Biochemist: The target is a putative regulatory protein of the ArsR family, with this sequence: MSMKDAVFSRDPDDVRAEPAPDLRPVEGPEADEDLARLAKALGHPTRVMILRRVRVRDGCTCTELVGELGLAQSTVSEHLRVLREAGLVHASEGEAPRNPYRADVHRLRRLKALVGSL

The starting antibody Fv, numbered sequentially along its heavy chain (HC) and light chain (LC), is: VH: EVQLVQSGAEVKKPGESLKISCKGSGYSFRHYNIGWVRQMPGKGLEWMGDINPKNSKIYYSEKFKVQVTISADKSISTAYLQWSSLKASDTAMYYCARIRTYGPPLLDYWGQGTLVTVSS VL: DIVMTQTPLSLSVTPGQPASISCRSSQSLVDDDGVNGLHWYLQKPGQSPQLLIYEASYRYEGVPDRFSGSGSGTDFTLKISRVEAEDVGVYYCMQALERPLTFGQGTKVEIK

Predicted complex (target, then binder):
């Protein structure tokens, strides 16, 4: 299955709920605040690494990230919290550290557009 | 609060020129493209083209590219659709719409329409 | 140009009953970010078109929850769970993957 087919196959009934896409402009004071918040969330190399791994998978648990990054669970859990509060990742049903995380493709698209509007 | 207000209905003869307008308010005009959509009597919707008022980049449908000119004046938050020589086949309702500039183009707010009637 | 085909072209519905409109594109509408470039509009009699559903499945602000969109790639569906008198008009799907932006032929929904 190609990358397009994998992304294309998302079932609209999938309970991996993502917020509705943000339709607000990518310029102006509200956009600047949004960009600043998103940039702050990515202002740590570990969080960039986590986002890269979560983005390419269909679900990635805190436990898996701990194993792959060689970091304490509390450290990985805190990084996931920062990304989640910025809306860059979402936790699926389950209990930490075993619940899977997924990247928010709409929030990532908005981040790219916000940066591109500078 | 977001509004797109179009100029009034026009009755013209073949060969005459025409420029119709679409004025945006209640939002930052430079942040969105403005597109034009034709609806011939009893027919569906056809995208004609759209313009980015910030940099004046224009996309035209090939069908309309040589028939109309799209322009904008961002200082008065207004976009224009213009014919140099109208034909009877230009009789239609013309809508303007605001278009999101990132992601899939999205026509979220529409003007009230300008009816153009071209007849002898 | 991407061709959009709607079925049915006309639909007569008893008030309170469901309605379903299909939209099919000549090629996949999934973009490089995995987003479906497909929107639904309603044109009520004598009015401008209005946005109902964007990116296949998201309701625009103010749109009642009896409207829902589904599908991905080339096949999309708009559903009205219980049709009301104010829902009459012509429904259009539009692809927004690439310019020229193209609409389906429209589906006229009437109350019988």
């Amino acid at each position: 299955m190609s990358m397009k087919d994998a992304v294309f196959s998302r079932d609209p009934d999938d309970v991996r709920a993502e917020p509705a896409p943000d339709l607000r402009p990518v310029e102006g004071p509200e956009a600047d605040e949004d960009l600043a918040r998103l940039a702050k969330a990515l202002g740590h190399p570990t969080r960039v690494m986590i986002l890269r791994r979560v983005r390419v998978r269909d679900g990635c648990t805190c436990t898996e990230l701990v194993g792959e990054l060689g970091l304490a669970q509390s450290t990985v859990s805190e990084h996931l919290r920062v990304l989640r509060e910025a809306g860059l990742v979402h936790a699926s049903e389950g209990e930490a550290p075993r619940n899977p995380y997924r990247a928010d493709v709409h929030r990532l698209r908005r981040l790219k557009a916000l940066v591109g509007s500078l | 609060e977001v509004q797109l207000v179009q100029s009034g209905a026009e009755v013209k003869k073949p060969g005459e020129s025409l420029k119709i307008s679409c004025k945006g308010s209640g939002y930052s005009f430079r942040h969105y493209n403005i597109g034009w959509v034709r609806q011939m009597p009893g027919k569906g919707l056809e995208w004609m083209g759209d313009i980015n008022p910030k940099n004046s980049k224009i996309y035209y449908s090939e069908k309309f590219k040589v028939q109309v000119t799209i322009s904008a004046d961002k200082s008065i938050s207004t976009a224009y659709l213009q014919w140099s020589s109208l034909k009877a086949s230009d009789t239609a309702m013309y809508y303007c719409a605001r278009i999101r500039t990132y992601g899939p183009p999205l026509l979220d707010y529409w003007g009230q329409g300008t009816l153009v009637t071209v007849s002898s | 140009d991407i061709v959009m085909t709607q079925t049915p072209l006309s639909l007569s519905v008893t008030p309170g009953q469901p309605a379903s409109i299909s939209c099919r594109s000549s090629q996949s509408l999934v973009d490089d970010d995995g987003v479906n470039g497909l929107h639904w509009y309603l044109q009520k009699p004598g009015q401008s078109p209005q946005l109902l559903i964007y990116e296949a499945s998201y309701r625009y602000e103010g749109v009642p929850d009896r409207f829902s969109g589904s599908g991905s790639g080339t096949d999309f569906t708009l559903k009205i769970s219980r049709v009301e008198a104010e829902d009459v008009g012509v429904y259009y799907c539009m692809q927004a993957l690439e310019r020229p932006l193209t609409f389906g032929q429209g589906t006229k929904v009437e109350i019988k």

Structural biologist: All structures and binding outcomes here are computed predictions, not measurements.

Biochemist: HC K54Y replaces a CDR-H2 lysine that forms a salt bridge with target Glu27. Does it disrupt association?

Structural biologist: Yes, predicted association is weaker, so the parent sequence stays. The mutant cannot be placed reliably on the target. Losing the positive charge may matter, but so may accommodating a bulky ring.

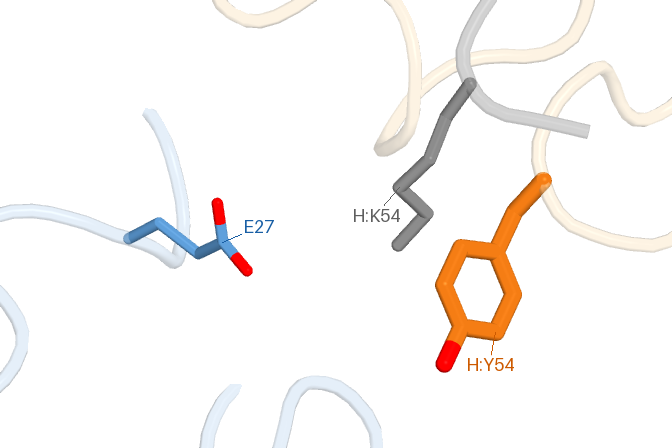
HC K54Y beside target Glu27, with the old side chain gray, the new one orange and target residues blue. Dashes in these pictures mark polar contacts in a single prediction; the text goes by what most predictions agree on, which may be fewer bonds.

Biochemist: In CDR-L2, LC Tyr58 rests against target Ala20, Pro21 and His106, hydrogen bonding to the histidine. Would you estimate that Y58Q strengthens, weakens or preserves binding?

Structural biologist: Weakens, by this estimate. The new contacts are uncertain. Glutamine can still hydrogen bond, but probably cannot replace a flat ring against the target's proline and histidine.

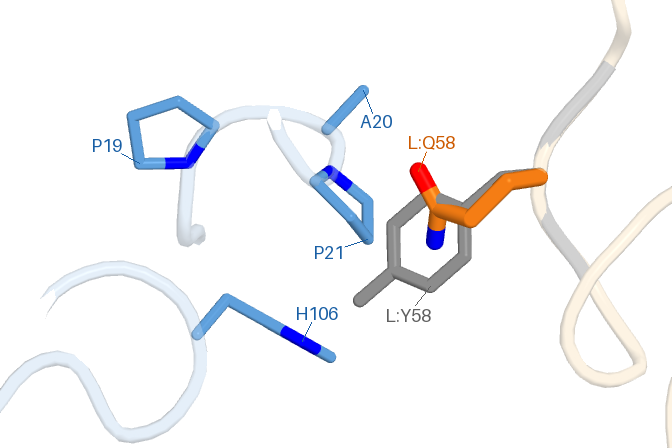
LC Y58Q laid onto the parent pose, with target Pro19, Ala20, Pro21 and His106.

Biochemist: LC Asp33 in CDR-L1 touches target Arg109 and pairs with Lys112. LC Tyr54, in the framework, contacts target Pro21 and Leu23 and hydrogen bonds to the proline's backbone. True or false: the D33N, Y54R mutant binds less tightly than the parent sequence.

Structural biologist: True, it is predicted to bind less tightly, and no dependable structure emerges. Removing an acid and adding a base may be unfavorable near those basic target residues, though neither mutation can be blamed alone.

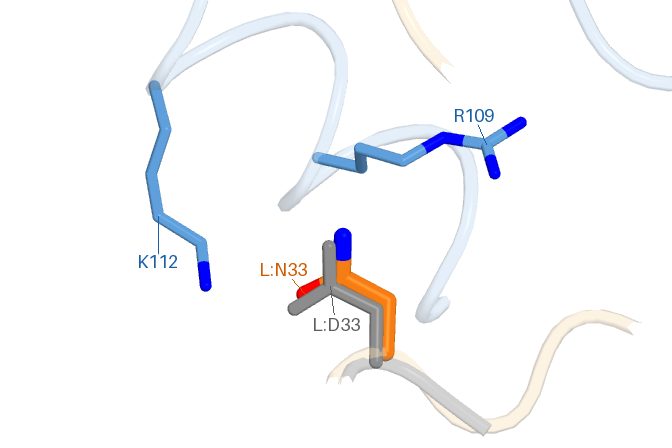
LC D33N laid onto the parent pose, with target Arg109 and Lys112.

Biochemist: HC Tyr102 in CDR-H3 lies against target Val26 and Ala113, with hydrogen bonds to Arg110 and the Asp22 backbone. Does Y102I disrupt association?

Structural biologist: Yes, modelled association suffers. The geometry is unresolved, but isoleucine has neither tyrosine's reach nor its hydroxyl, which plausibly accounts for the loss.

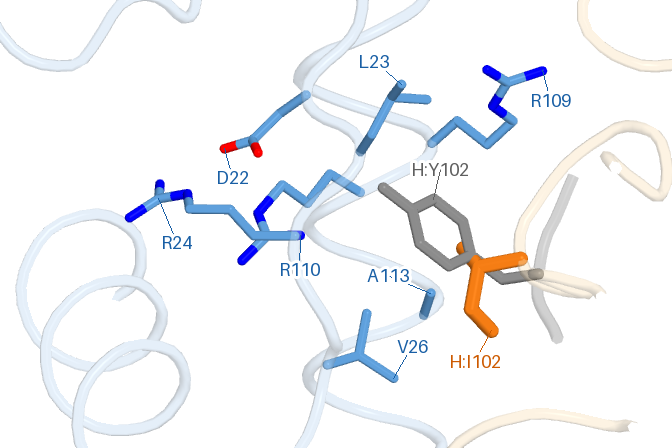
HC Y102I laid onto the parent pose, with target residues including Asp22, Val26, Arg110 and Ala113.

Biochemist: What is your estimate for HC Y102W, replacing that same tyrosine: stronger, weaker or preserved binding?

Structural biologist: Stronger, by this estimate, and it becomes the parent sequence. Tryptophan covers target Arg24, Pro25, Val26 and Ala113 and hydrogen bonds to the Arg24 backbone. The binder shifts, so HC His31 and Tyr32 leave target Pro25, and HC Leu106 loses its packing against target Leu23. The larger ring's fit along the target loop seems to outweigh those losses.

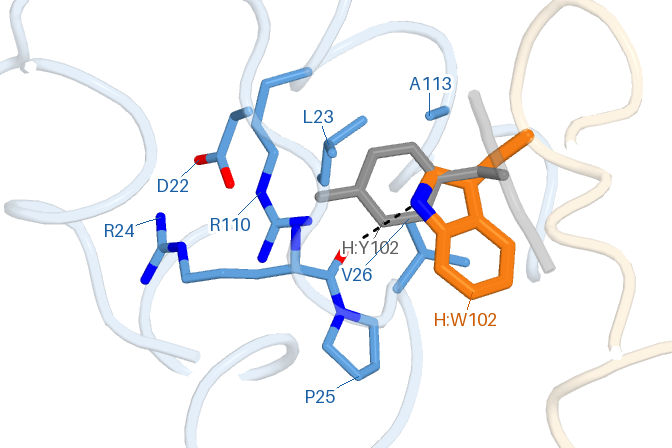
HC Y102W with target Asp22 through Val26, Arg110 and Ala113.

Biochemist: LC Tyr60 in CDR-L2 leans on target Leu23. True or false: Y60V binds less tightly than this new parent sequence.

Structural biologist: True, far less tightly in the prediction, with no trustworthy placement. Valine is hydrophobic, but may be too short to reach the target.

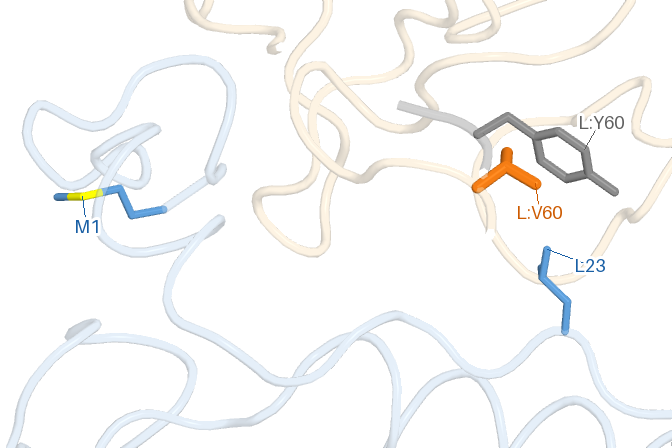
LC Y60V with target Met1 and Leu23.

Biochemist: Its neighbor, LC Glu61, has no consistent contact with the target. Does E61V disrupt association?

Structural biologist: Yes, predicted association is severely disrupted. The mutant's binding mode is uncertain, and the parent's contacts do not explain the drop.

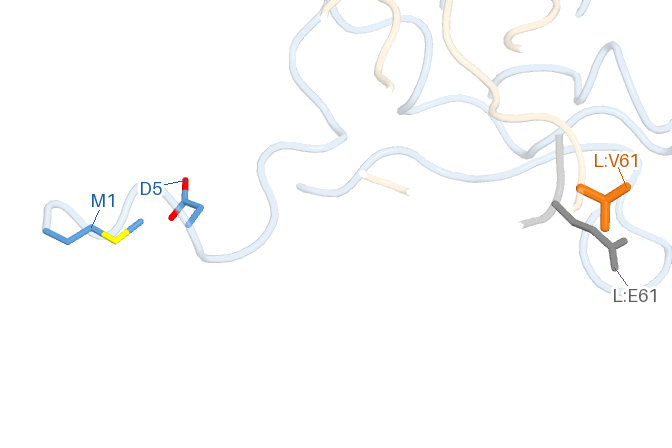
LC E61V with target Met1 and Asp5.

Biochemist: HC Leu106 in CDR-H3 now only grazes target Leu23. Do you expect L106I to strengthen, weaken or preserve binding?

Structural biologist: Weaken it greatly, by this estimate. There is no reliable complex, and such a marginal contact explains little. Branching closer to the backbone might disturb the loop's shape.

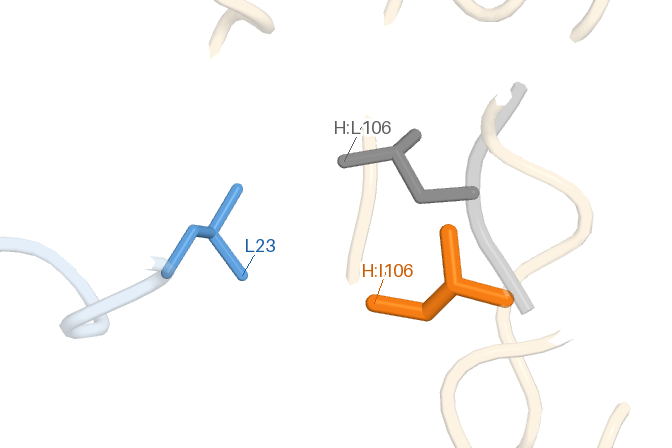
HC L106I with target Leu23.

Biochemist: In CDR-L2, LC Arg59 just brushes target Ser9, while LC Glu61 has no regular partner. True or false: R59V with E61I loosens binding.

Structural biologist: True, computed binding is far weaker, and the contacts cannot be assigned. Both mutants with a branched hydrophobic residue at LC position 61 fare badly, hinting that it prefers polarity, although R59V could contribute here.

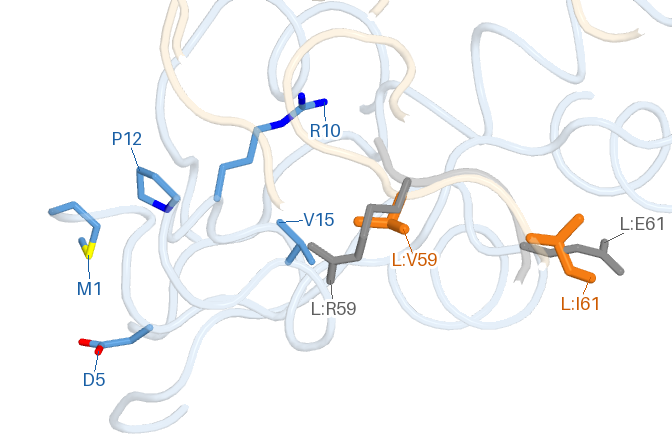
LC R59V and E61I with target Met1, Asp5, Arg10, Pro12 and Val15.

Biochemist: LC Glu55, also in CDR-L2, makes a salt bridge to target Arg109. Does E55D disrupt association?

Structural biologist: Yes, severely in the model, which settles on no clear arrangement. Aspartate keeps the charge but is one methylene shorter, so the bridge probably depends on reach.

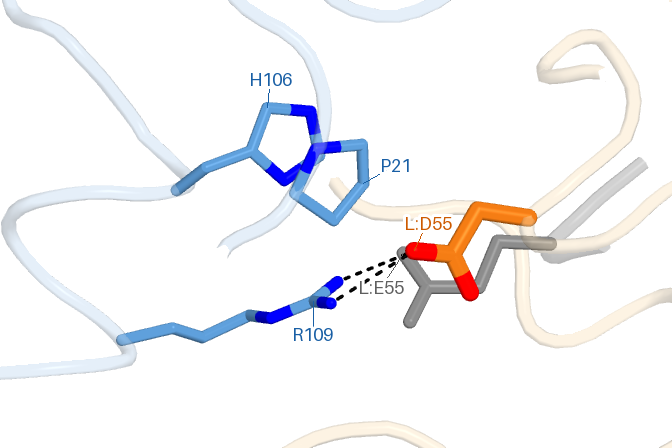
LC E55D with target Pro21, His106 and Arg109.

Biochemist: HC Gly103 in CDR-H3 scarcely meets target Arg109, and LC Tyr54 sits against target Pro21 and Leu23. Would HC G103M with LC Y54L strengthen, weaken or preserve binding?

Structural biologist: Strengthen, by this estimate, and both enter the parent sequence. The methionine meets target Leu23, and the leucine meets target Val7 and Pro21. HC Trp102 also gains contact with target Leu23. HC Arg100 is no longer near the like charge of target Arg109, instead pairing with Asp5 and hydrogen bonding to the Leu23 backbone. Better hydrophobic coverage and less repulsion may both help, but the mutations share the credit.

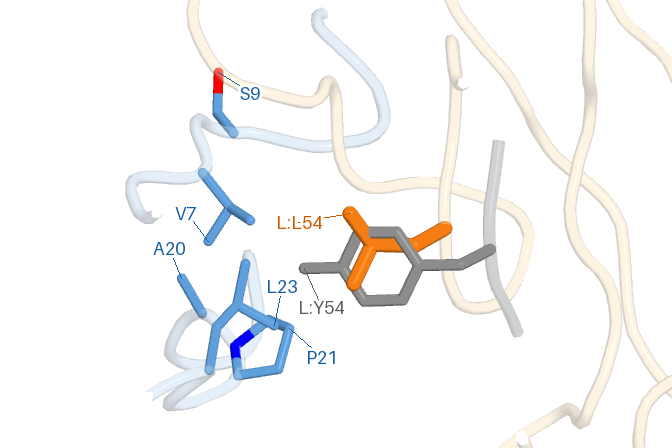
LC Y54L with target Val7, Ser9, Ala20, Pro21 and Leu23.

Biochemist: HC Trp102 now spans target Leu23 through Val26, with hydrogen bonds to the Leu23 and Arg24 backbone. True or false: W102P binds less tightly.

Structural biologist: False; predicted binding is roughly equal, and tryptophan stays. Proline contacts the target helix at Lys112 and Ala113. Salt bridges to target Asp5, Glu27 and Lys112 disappear, while HC His31 reaches target Ser117, HC Lys54 bonds to the target's Gly116 backbone, and HC Leu106 regains target Leu23. This different set of contacts apparently compensates.

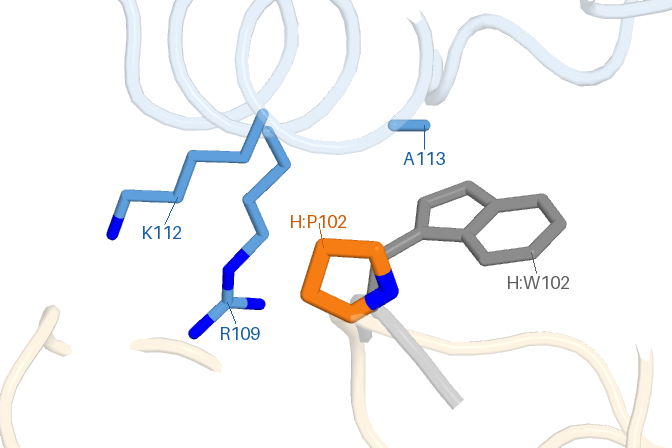
HC W102P, with the old binder laid onto the new pose, beside target Arg109, Lys112 and Ala113.

Biochemist: LC Val35 in CDR-L1 lightly touches target Val105, His106 and Arg109, while LC Tyr58 contacts target Val7, Ala20, Pro21 and His106. Does V35Y with Y58D disrupt association?

Structural biologist: Yes, predicted association falls sharply, leaving no credible pose. As with LC Y58Q, losing the ring is a plausible cause, but tyrosine at LC position 35 might also crowd the target helix.

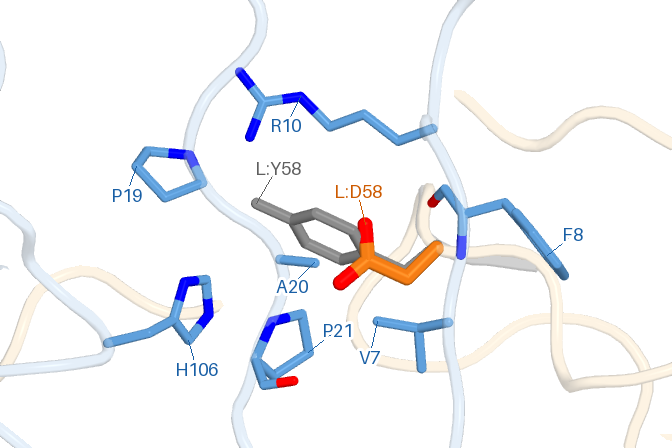
LC Y58D laid onto the parent pose, with target residues including Val7, Ala20, Pro21 and His106.

Biochemist: HC Lys54 pairs with target Glu27, whereas HC Tyr109 in CDR-H3 has no lasting target contact. What is your estimate for K54V with Y109K: strengthened, weakened or preserved binding?

Structural biologist: Preserved, by this estimate, and neither is kept. Neither new residue engages the target steadily. LC Val35 settles against target Val105, while links to target Asp5, Val7 and the Leu23 backbone go. The HC Lys54 bridge looks dispensable here, so charge loss alone may not explain K54Y.

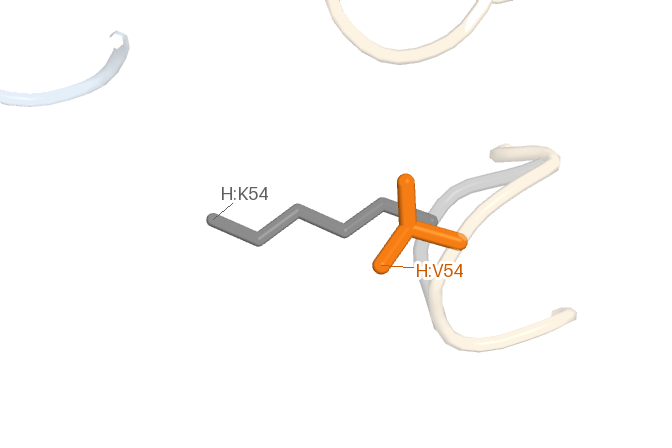
HC K54V, with the old binder laid onto the new pose and no target residue close enough to draw.

Biochemist: LC Tyr60 still rests on target Leu23. True or false: Y60L binds less tightly than the parent sequence.

Structural biologist: False; modelled binding is about equal, so tyrosine remains. Leucine contacts target Met3 instead. The salt bridges to target Asp5 and Glu27 and a hydrogen bond to the Leu23 backbone are lost, but HC Ser28 bonds to target Glu27, and packing appears at target Ala113 and Ser117. Leucine may offer reach that valine lacks, though the two mutants have different parents.

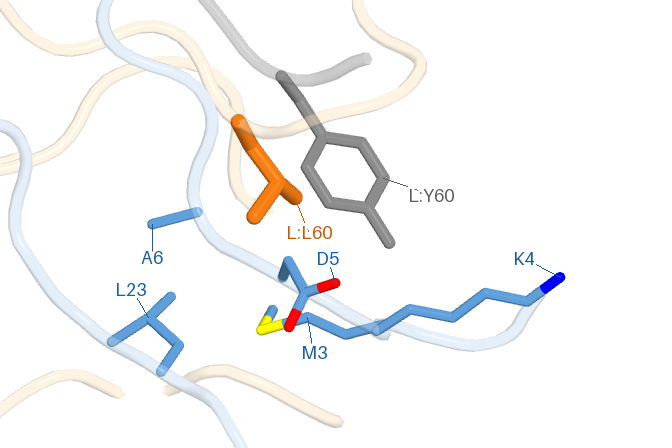
LC Y60L with target Met3 through Ala6 and Leu23.

Biochemist: HC Arg100 in CDR-H3 forms a salt bridge with target Asp5, touches Leu23 and hydrogen bonds to its backbone. Does R100I disrupt association?

Structural biologist: No, association is predicted to improve, and the mutation is carried forward. Isoleucine keeps only the packing against target Leu23, which HC Leu106 rejoins. HC Trp102 stops packing there, and LC Leu54 leaves target Val7. A compact hydrophobic group probably suits this spot better than a charge that is costly to shield from water.

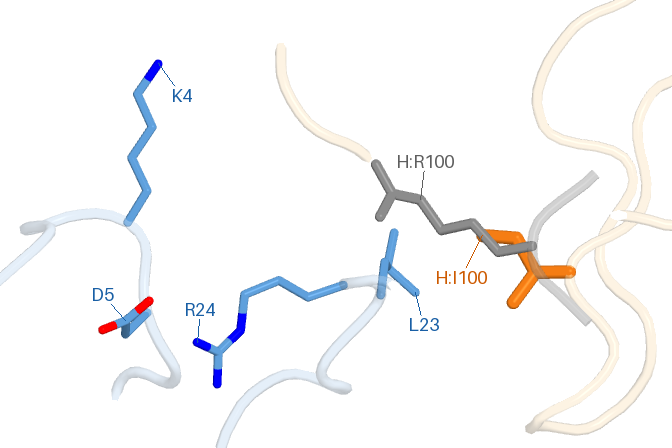
HC R100I with target Lys4, Asp5, Leu23 and Arg24.

Biochemist: LC Val35 only skims target Val105, His106 and Arg109, and LC Ser57 in CDR-L2 makes no persistent contact. Would V35I with S57E strengthen, weaken or preserve binding?

Structural biologist: Strengthen, by this estimate, and both are kept. Isoleucine fits against target Val105 and Arg109, perhaps because its extra carbon closes a gap. The glutamate finds no steady partner, but could act through longer-range electrostatics, so the gain belongs to the pair.

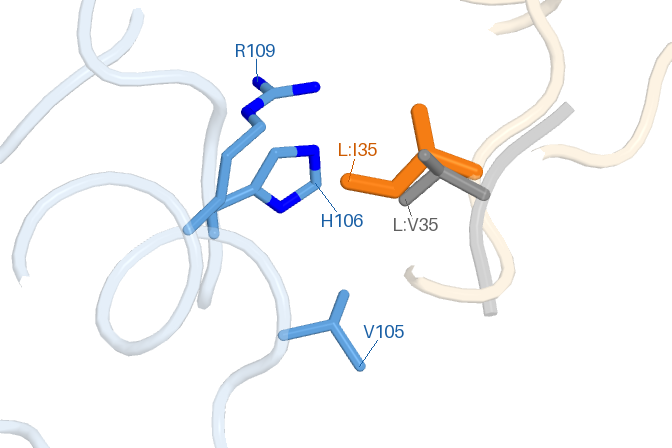
LC V35I with target Val105, His106 and Arg109.

Biochemist: Which design comes out best overall?

Structural biologist: The one carrying HC R100I, Y102W and G103M with LC V35I, Y54L and S57E. It is predicted to bind far better than the start, with a confidently modelled interface. Its sequence is: VH: EVQLVQSGAEVKKPGESLKISCKGSGYSFRHYNIGWVRQMPGKGLEWMGDINPKNSKIYYSEKFKVQVTISADKSISTAYLQWSSLKASDTAMYYCARIITWMPPLLDYWGQGTLVTVSS VL: DIVMTQTPLSLSVTPGQPASISCRSSQSLVDDDGINGLHWYLQKPGQSPQLLILEAEYRYEGVPDRFSGSGSGTDFTLKISRVEAEDVGVYYCMQALERPLTFGQGTKVEIK

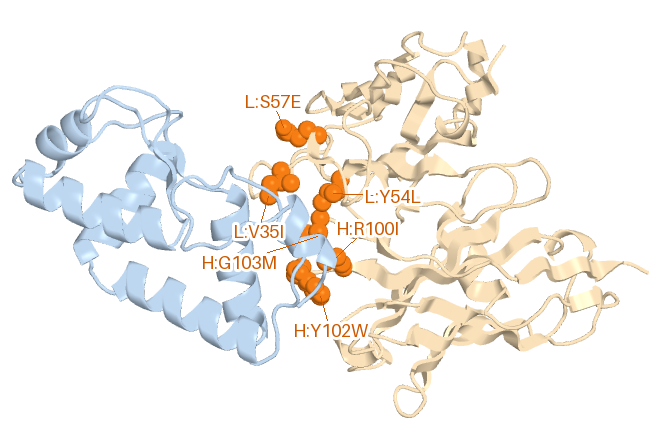
The whole final complex, with the target pale blue, the binder pale orange and side chains that differ from the start as orange spheres.

Biochemist: So what does this target want from a binder?

Structural biologist: The predictions favor hydrophobic coverage of its loop from Ala20 to Val26. HC Ile100, Met103 and Leu106 gather around target Leu23, while HC Trp102 lies along the loop and hydrogen bonds to its backbone. LC Leu54 and the aromatic LC Tyr58 cover target Pro21, and LC residues 58 to 61 meet the target's N-terminal helix.

Against the target's basic helix, they favor acids and modest hydrophobic bulk: LC Glu55 for target Arg109, LC Asp33 for target Lys112, and LC Ile35 for target Val105. HC Arg30 and Lys54 pair with target Glu27, although the lysine's bridge appears replaceable.

They disfavor smaller polar residues at LC position 58, a shorter acid at LC 55 and tyrosine at HC 54. Hydrophobicity alone is not enough, either: valine at LC 60 or 61 and isoleucine at HC 102 or 106 all weaken predicted binding, so each side chain's length and shape must suit its site.